Substitutions in a minibinder and their predicted effects

The target is pyridoxamine 5'-phosphate oxidase N-terminal domain-containing protein.

Target sequence: MVMTDEMMKAVENDLVFFATSTADGVPNVVPIGFAKPIDSEHILIVDNYMHKTHENLEKNPEAALVVKDAKKCPYQFKGKVEIFESGKIFDDAVEWVTNVMSKQPKAAMLMTVEKIYSVQPGPDAGKQVD

Starting minibinder sequence: DNYENLSLKIEKVGKGIYQVSVTVGEDVMTFHVSKKIADKLRKAFNELKKVVEDPYSIFEYIYKEYKRLKREE

In silico complex, binder last:
Amino acid sequence: MVMTDEMMKAVENDLVFFATSTADGVPNVVPIGFAKPIDSEHILIVDNYMHKTHENLEKNPEAALVVKDAKKCPYQFKGKVEIFESGKIFDDAVEWVTNVMSKQPKAAMLMTVEKIYSVQPGPDAGKQVD
Amino acid sequence: DNYENLSLKIEKVGKGIYQVSVTVGEDVMTFHVSKKIADKLRKAFNELKKVVEDPYSIFEYIYKEYKRLKREE
Repeated sequence: MVMTDEMMKAVENDLVFFATSTADGVPNVVPIGFAKPIDSEHILIVDNYMHKTHENLEKNPEAALVVKDAKKCPYQFKGKVEIFESGKIFDDAVEWVTNVMSKQPKAAMLMTVEKIYSVQPGPDAGKQVD
Repeated sequence: DNYENLSLKIEKVGKGIYQVSVTVGEDVMTFHVSKKIADKLRKAFNELKKVVEDPYSIFEYIYKEYKRLKREE
């Protein structure tokens, strides 16, 4: 399952809401400013201030993401997240954040998009797209 | 712990060039933008402060709003 160019632009240029859960299913949702696609299957998310989200992903890699502007991007992205605290993915996150502000991120989170669902009201609501 | 010290400052730094600095705690973002974008960022910041209590969410939102406004320019 791959993101279209329009989906990728929306993820990069707008606020996203990022959902995780505990191992036993207690949900958590946070807005994320530092999220961008690195290709059509992967979203880089930077952990600057996360606590519950980071803890959840250490025990449960499942996540979901929606873009704030649902009119431009009426999709829900689901997949698994890998946490990097060193290496190229982390170094790329550090470079990105330090070019914007004087902060070292705590971690880089790489979401592999496995499924994309429509959340647009209508006959296709909730259906997997492709 | 200074994570709650949220502010936005605008300073003219050249002809038609404005520096917008957004601070949360010890973290600072700085943008160099037109007056029009600077005014829009200040408006967004002030509107969010009225309804959003988490300063880190406001701080990261302003980054994405800057990206959106710059792309439209």

All structures here, and all verdicts on whether binding rises, falls or holds, are computed rather than measured.

1. Problem: The starting design is our first template, the best design so far. M29I changes the binder's Met29, which lies in strand 3 against the target's Val100 and Met101. This substitution would impair recognition: true? Solution: True, recognition is predicted to suffer, and the template stays. No reliable bound arrangement emerges, perhaps because branched isoleucine lacks methionine's flexible reach.

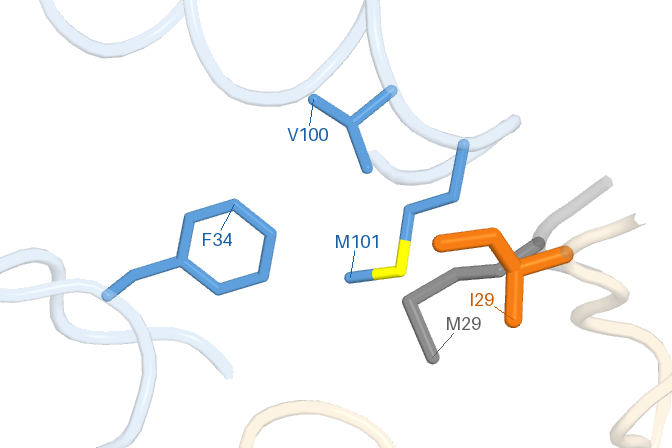
M29I is shown with the old side chain in gray, the new one in orange and target residues Phe34, Val100 and Met101 in blue. The close-ups each come from a single predicted structure, whose polar contacts are dashed; the text counts only contacts that most of the models share.

2. Problem: In the binder, Val28 of strand 3 grazes target residues 100 to 102, and Ser57 of helix 2 grazes target Pro31. Tyr63, on the same helix, rests against target Gly33, Phe34, Trp96 and Val100 and hydrogen-bonds to Trp96. Would swapping the template for V28L+S57M+Y63R improve our hit? Solution: No, it is a predicted setback, and the binder's placement becomes uncertain. A charge in the tyrosine's largely nonpolar site is a plausible cause, though this round does not separate the substitutions.

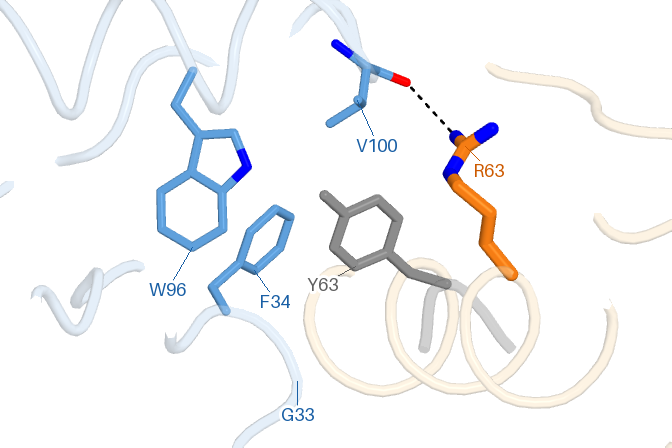
Y63R is shown with target Gly33, Phe34, Trp96 and Val100.

3. Problem: M29L again replaces the methionine that meets target Val100 and Met101. Should this variant bind worse than the template? Solution: Yes, it is expected to bind worse, and its contacts cannot be assigned with confidence. Since both leucine and isoleucine fall short, the site seems to need methionine's shape as well as its hydrophobicity.

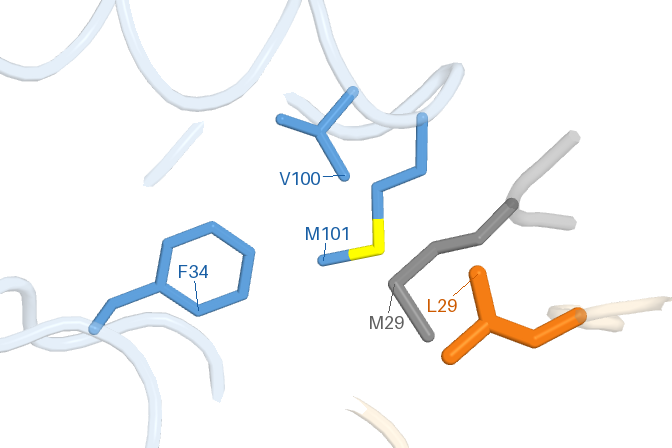
M29L appears beside target Phe34, Val100 and Met101.

4. Problem: The binder's Phe31, in strand 3, has no consistent contact with the target. Is binding worse or better with F31L? Solution: Far better, by prediction, and this variant becomes the template. Leu31 settles against target Val100, while binder Lys67 gains contact with target Asn13. The smaller side chain may let the strand seat more snugly.

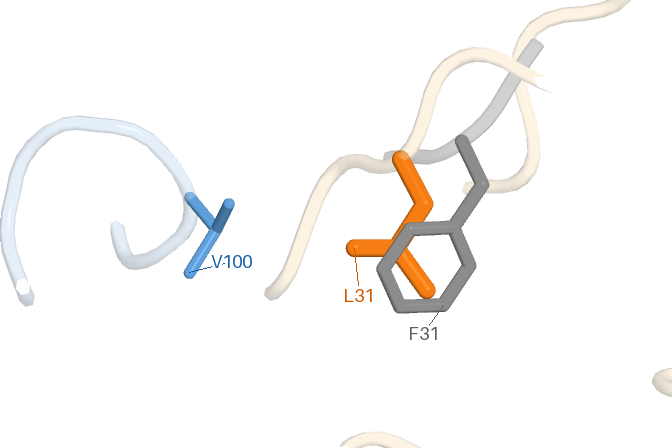
F31L is shown with target Val100.

5. Problem: The binder's Lys64, in helix 2, hydrogen-bonds to the target backbone at Val11, Asp14, Gly33 and Ala35 and lies along target residues 12 to 15. Does K64Y compromise recognition? Solution: No, predicted recognition improves, and the substitution joins the template. Tyr64 gives up those bonds and leans on target Asp14, Leu15 and Lys68. Among other shifts, binder Lys67 gains a hydrogen bond to the backbone of target Glu12. The ring's broad surface and these adjustments may outweigh the lost bonds.

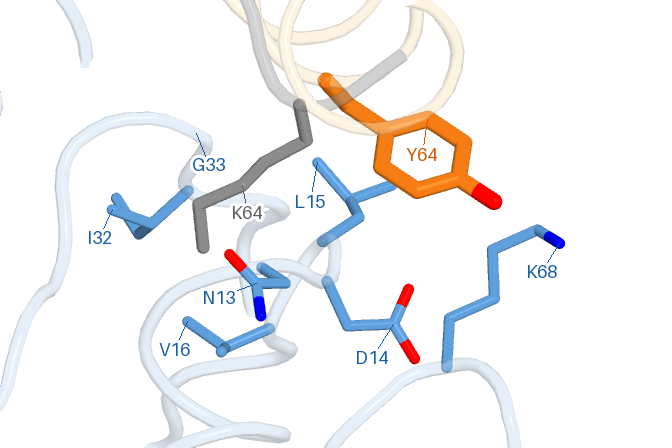
K64Y is shown among target residues including Asp14, Leu15, Gly33 and Lys68.

6. Problem: Along binder helix 2, Phe59 touches target Tyr49 and Met101, Glu60 hydrogen-bonds to the backbone of target Gly33, and Arg71 to that of target Asn13. Should F59L+E60R+R71Y be considered a gain-of-binding variant? Solution: No, the predicted loss is large, and no dependable complex emerges. Lost aromatic packing and disturbed backbone bonds could both contribute.

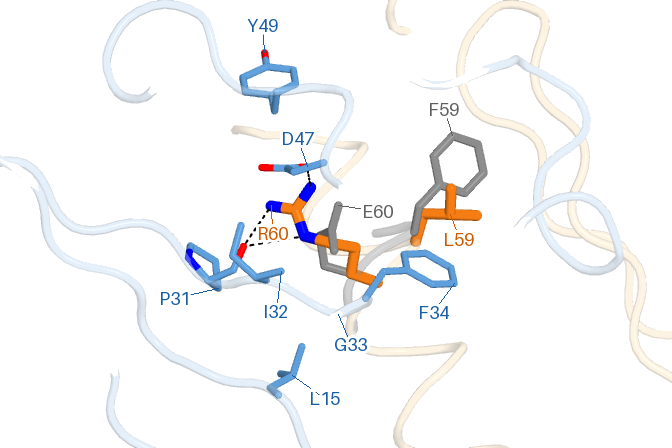
F59L+E60R is shown with target residues including Gly33, Asp47 and Tyr49.

7. Problem: Binder Thr30, in strand 3, pairs backbone to backbone with target Val100. Binder Ser57 brushes target Met50, and binder Tyr63 sits against target Gly33, Phe34 and Val100. T30M+S57E+Y63E would impair recognition: true? Solution: True, the computed impairment is severe, and the binding mode is left unresolved. As in round 2, a charge replaces the ring at position 63, which suggests, without proving, that this patch prefers an aromatic partner.

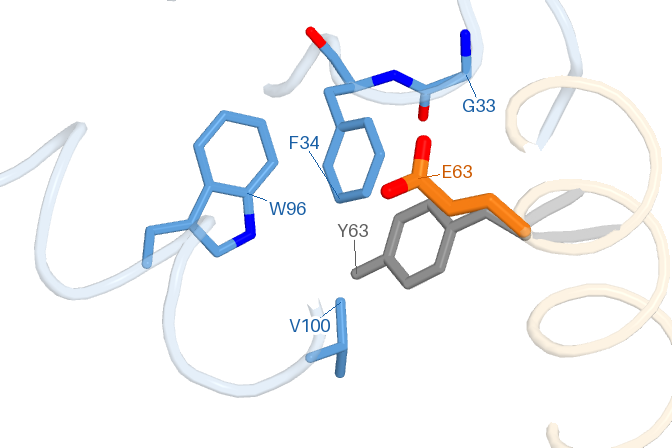
Y63E, laid onto the earlier design's pose, is shown with target Gly33, Phe34, Trp96 and Val100.

8. Problem: Binder Arg71 touches target Asn13 and bonds to its backbone, but sits near the target's similarly charged Lys72. Would swapping the template for R71A improve our hit? Solution: No, the prediction is a lateral change, so the template stays. Ala71 makes no lasting contact. Either the arginine adds little, or relief from repulsion offsets the lost bond.

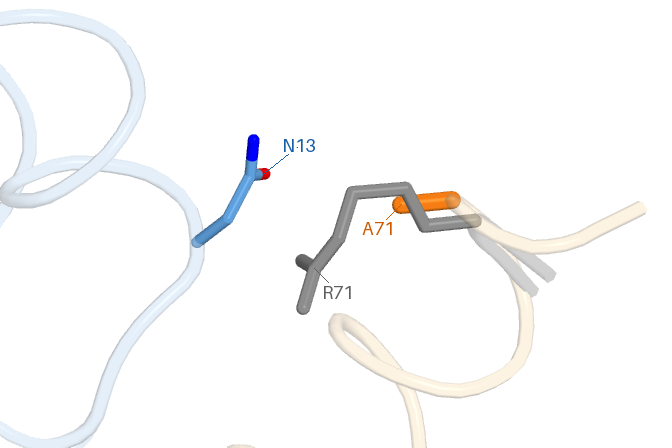
R71A is shown with target Asn13.

9. Problem: E60P+R71A+E73Q replaces the binder residues that bond to target Gly33 and Asn13, along with Glu73, a binder loop residue with no regular partner. Should it bind worse than the template? Solution: Yes, weaker binding is expected. Pro60 touches target Pro31 and Ile32, while Ala71 and Gln73 hold no contact. R71A alone is neutral, so suspicion falls on the proline, which loses the Gly33 bond and may strain helix 2.

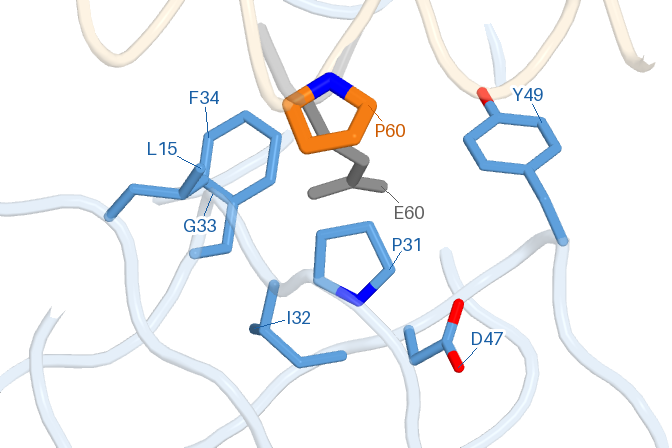
E60P appears with target residues including Pro31, Ile32 and Gly33.

10. Problem: R71Y puts a ring in place of the arginine bonded to target Asn13. Is binding worse or better? Solution: Worse, as modelled. Tyr71 only skims target Lys9 and Asn13, and binder Tyr64 gains a hydrogen bond to target Lys68. Alanine sheds the arginine's contacts without penalty, so the contacts do not explain this result.

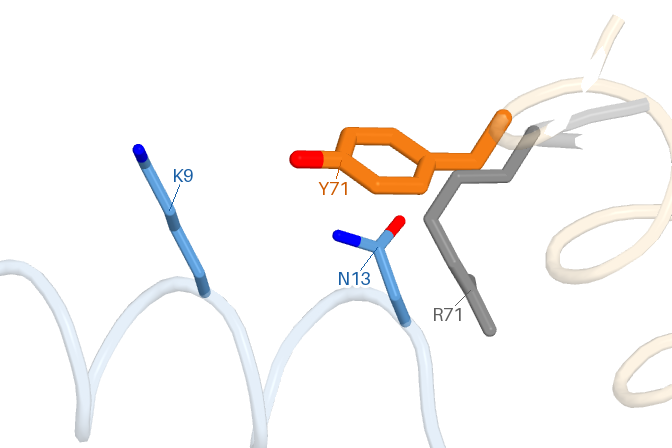
R71Y is shown with target Lys9 and Asn13.

11. Problem: R71S trades the same arginine, with its hold on target Asn13, for a small polar residue. Does this compromise recognition? Solution: No, predicted recognition is essentially unaffected, and the template is kept. Ser71 has no stable partner, again suggesting that the arginine is dispensable. The bond from binder Tyr64 to target Lys68 appears here too, so it is unlikely to explain round 10.

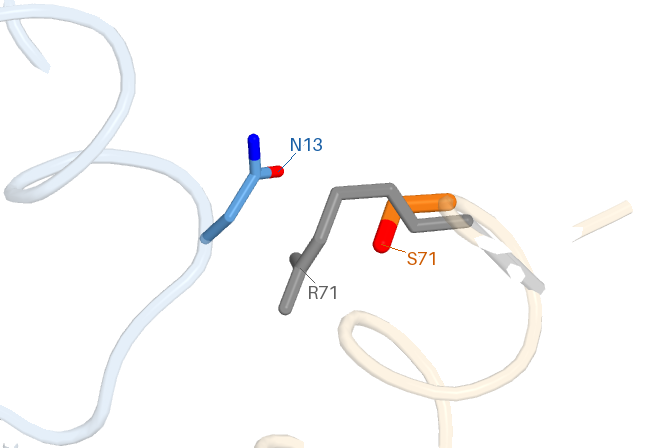
R71S appears beside target Asn13.

12. Problem: On binder helix 2, Tyr56 meets target Tyr49, Tyr64 meets target Asp14, Leu15 and Lys68, and Lys67 bonds to the target backbone at Glu12 and Gly33. Is Y56K+Y64F+K67I a gain-of-binding variant? Solution: No, it is predicted to bind far worse. Lys56 and Phe64 keep the same partners, whereas Ile67 touches target Asn13 and loses both bonds. Those missing bonds may matter, as may the loss of the ring at position 56.

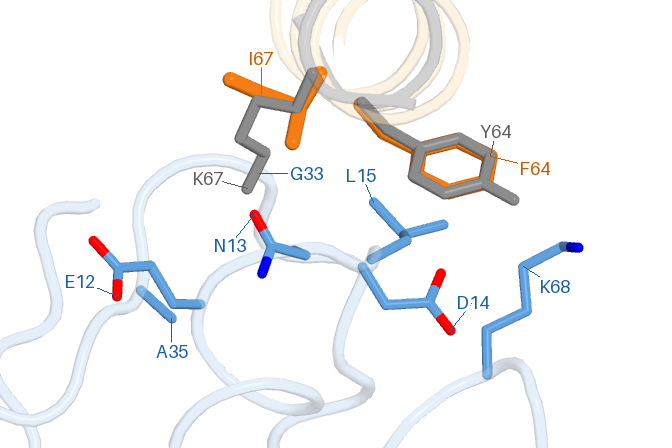
Y64F+K67I is shown with target residues including Glu12, Asn13, Leu15 and Gly33.

13. Problem: Binder Leu48, in helix 1, makes no persistent target contact. L48Y would impair recognition: true? Solution: Not true; computed recognition stays steady, and the template keeps its leucine. Tyr48 does not engage the target either, which probably explains the tolerance.

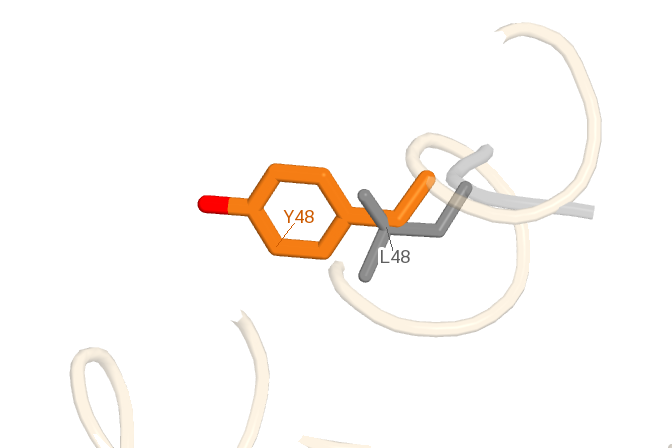
L48Y is shown with no target residue near enough to draw.

14. Problem: Binder Ser21, in strand 2, has no regular target partner. Binder Glu60 bonds to target Gly33 near the negative Asp47, and binder Tyr64 leans on target Asp14, Leu15 and Lys68. Would swapping the template for S21T+E60D+Y64K improve our hit? Solution: Yes, it is a predicted improvement, and all three substitutions enter the template. Thr21 stays out of contact. Asp60 keeps the Gly33 bond and nestles against target Ile32, while Lys64 regains its backbone bonds. Binder Tyr63 now bonds to target Trp96, and binder Lys67 trades its backbone bonds for a salt bridge to target Glu12. The shorter acid may ease repulsion from target Asp47, but no substitution is isolated here, and lysine ranks below tyrosine in round 5.

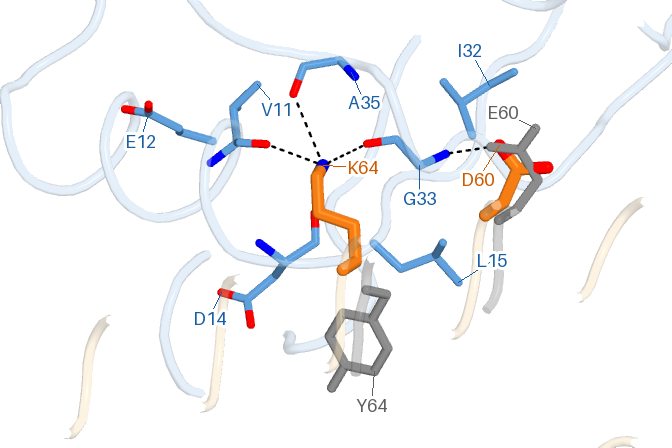
E60D+Y64K is shown with target residues including Val11, Asp14, Ile32, Gly33 and Ala35.

15. Problem: Binder Thr30 pairs with the backbone of target Val100. Binder Tyr56 and Phe59 both touch target Tyr49, with Phe59 also reaching target Met101. Should T30V+Y56W+F59T bind worse than the template? Solution: Yes, much worse, by prediction. Val30 keeps the pairing and Trp56 covers target Tyr49 and Met50, but Thr59 retains only Met101, and binder Asp60 leaves target Ile32. Removing the ring at position 59 is a likely, though unproven, cause.

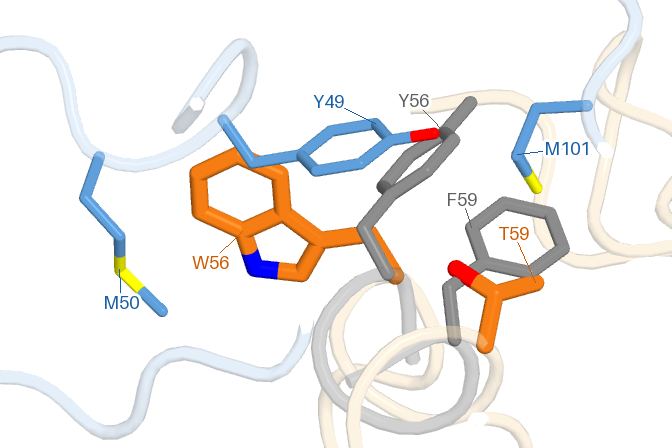
Y56W+F59T appears with target Tyr49, Met50 and Met101.

16. Problem: Binder Arg71 now touches target Asn13 and forms a salt bridge with Asp14, still close to Lys72. Is binding worse or better with R71W? Solution: Neither; modelled binding is about the same, and the template stands. Trp71 spreads across target Lys9, Ala10, Asn13 and Lys72. Wider contact brings no evident benefit, perhaps because this position is peripheral.

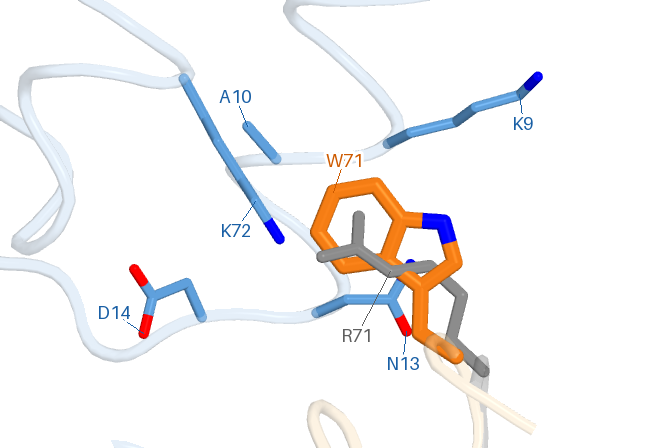
R71W is shown with target Lys9, Ala10, Asn13, Asp14 and Lys72.

17. Problem: Binder Lys67 forms a salt bridge with target Glu12 and rests on Asn13. Does K67R compromise recognition? Solution: No, recognition is expected to hold, and the template retains lysine. Arg67 keeps both contacts and adds a hydrogen bond to Asn13, so either long, positive side chain seems to serve.

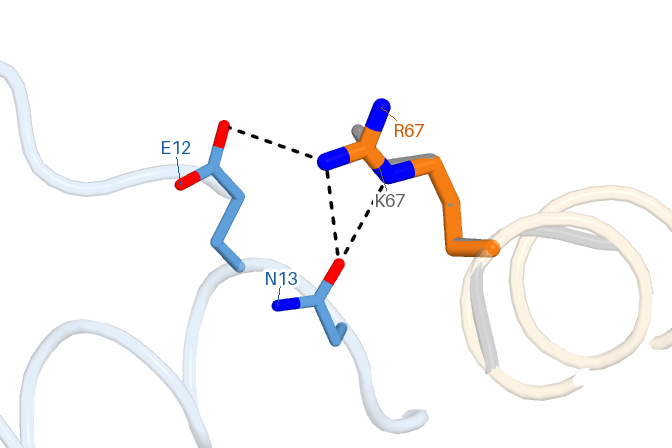
K67R is shown with target Glu12 and Asn13.

18. Problem: K67G removes the side chain that reaches target Glu12 and Asn13. Should it count as a gain-of-binding variant? Solution: No, it is predicted to lose binding. Gly67 has no firm contact, although binder Lys64 and Arg71 pick up hydrogen bonds to those two target residues. The lost salt bridge probably costs more, and glycine may also loosen the helix.

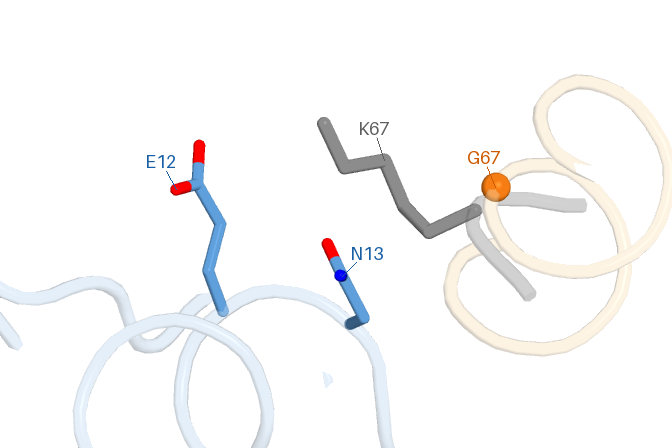
K67G appears beside target Glu12 and Asn13.

19. Problem: In the binder, Thr30 pairs with target Val100, Tyr61 of helix 2 lies on target Leu15 and Pro31, and Arg71 meets target Asn13 and Asp14. T30Q+Y61L+R71T would impair recognition: true? Solution: True, predicted recognition falls sharply. The binder shifts: Leu61 also reaches target Ile32, and new contacts form elsewhere, but Gln30 and Thr71 disengage. Binder Asp27 and Val28 lose their bonds to target Tyr49 and Ser102, respectively. Strand 3 coming unpaired probably explains the loss, though the substitution responsible is unclear.

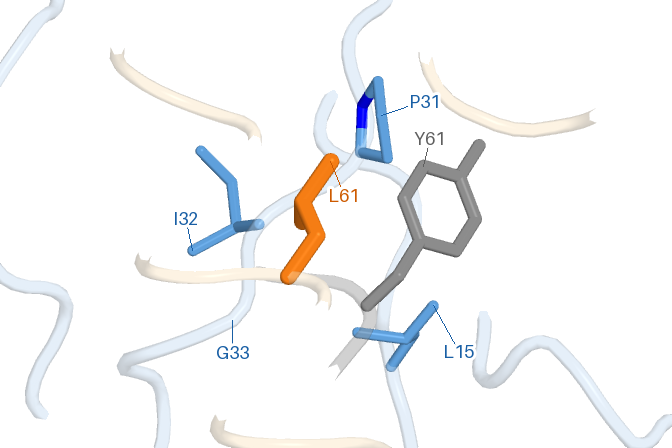
Y61L is shown with target Leu15, Pro31, Ile32 and Gly33.

The best design overall is the template from round 14. It differs from the start by S21T+F31L+E60D and is predicted to bind far better, with a confidently modelled interface.

Final sequence: DNYENLSLKIEKVGKGIYQVTVTVGEDVMTLHVSKKIADKLRKAFNELKKVVEDPYSIFDYIYKEYKRLKREE

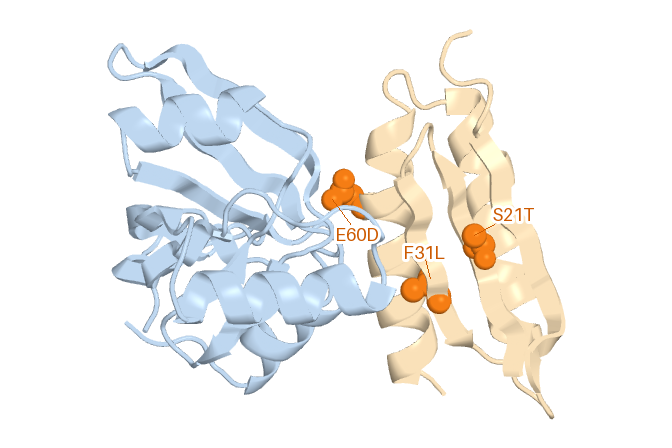
The whole final complex shows the target in pale blue and the binder in pale orange, with side chains that differ from the start as orange spheres.

What, then, does this target want? The predictions favor a binder whose strand 3 pairs, through the backbones of Val28 and Thr30, with target Ser102 and Val100, while binder Asp27 bonds to target Tyr49. On that strand they prefer flexible methionine at 29 and leucine at 31, the largest gain from a single substitution.

On binder helix 2, they favor aromatic rings at 56 and 59 against target Tyr49, at 61 against target Leu15 and Pro31, and at 63 against target Phe34, Trp96 and Val100, though this evidence comes from combined substitutions. Position 60 appears suited to a short acid that bonds to target Gly33. Position 64 takes either tyrosine for packing or, alongside Asp60, lysine for backbone bonds, and position 67 wants lysine or arginine facing target Glu12. Binder positions 48 and 71 seem to carry little of the interface.

The predictions argue against isoleucine or leucine at binder position 29, glycine at 67 and tyrosine at 71. Less directly, they also disfavor proline at 60, a charge at 63, losing the ring at 59, and anything that pulls strand 3 from the target.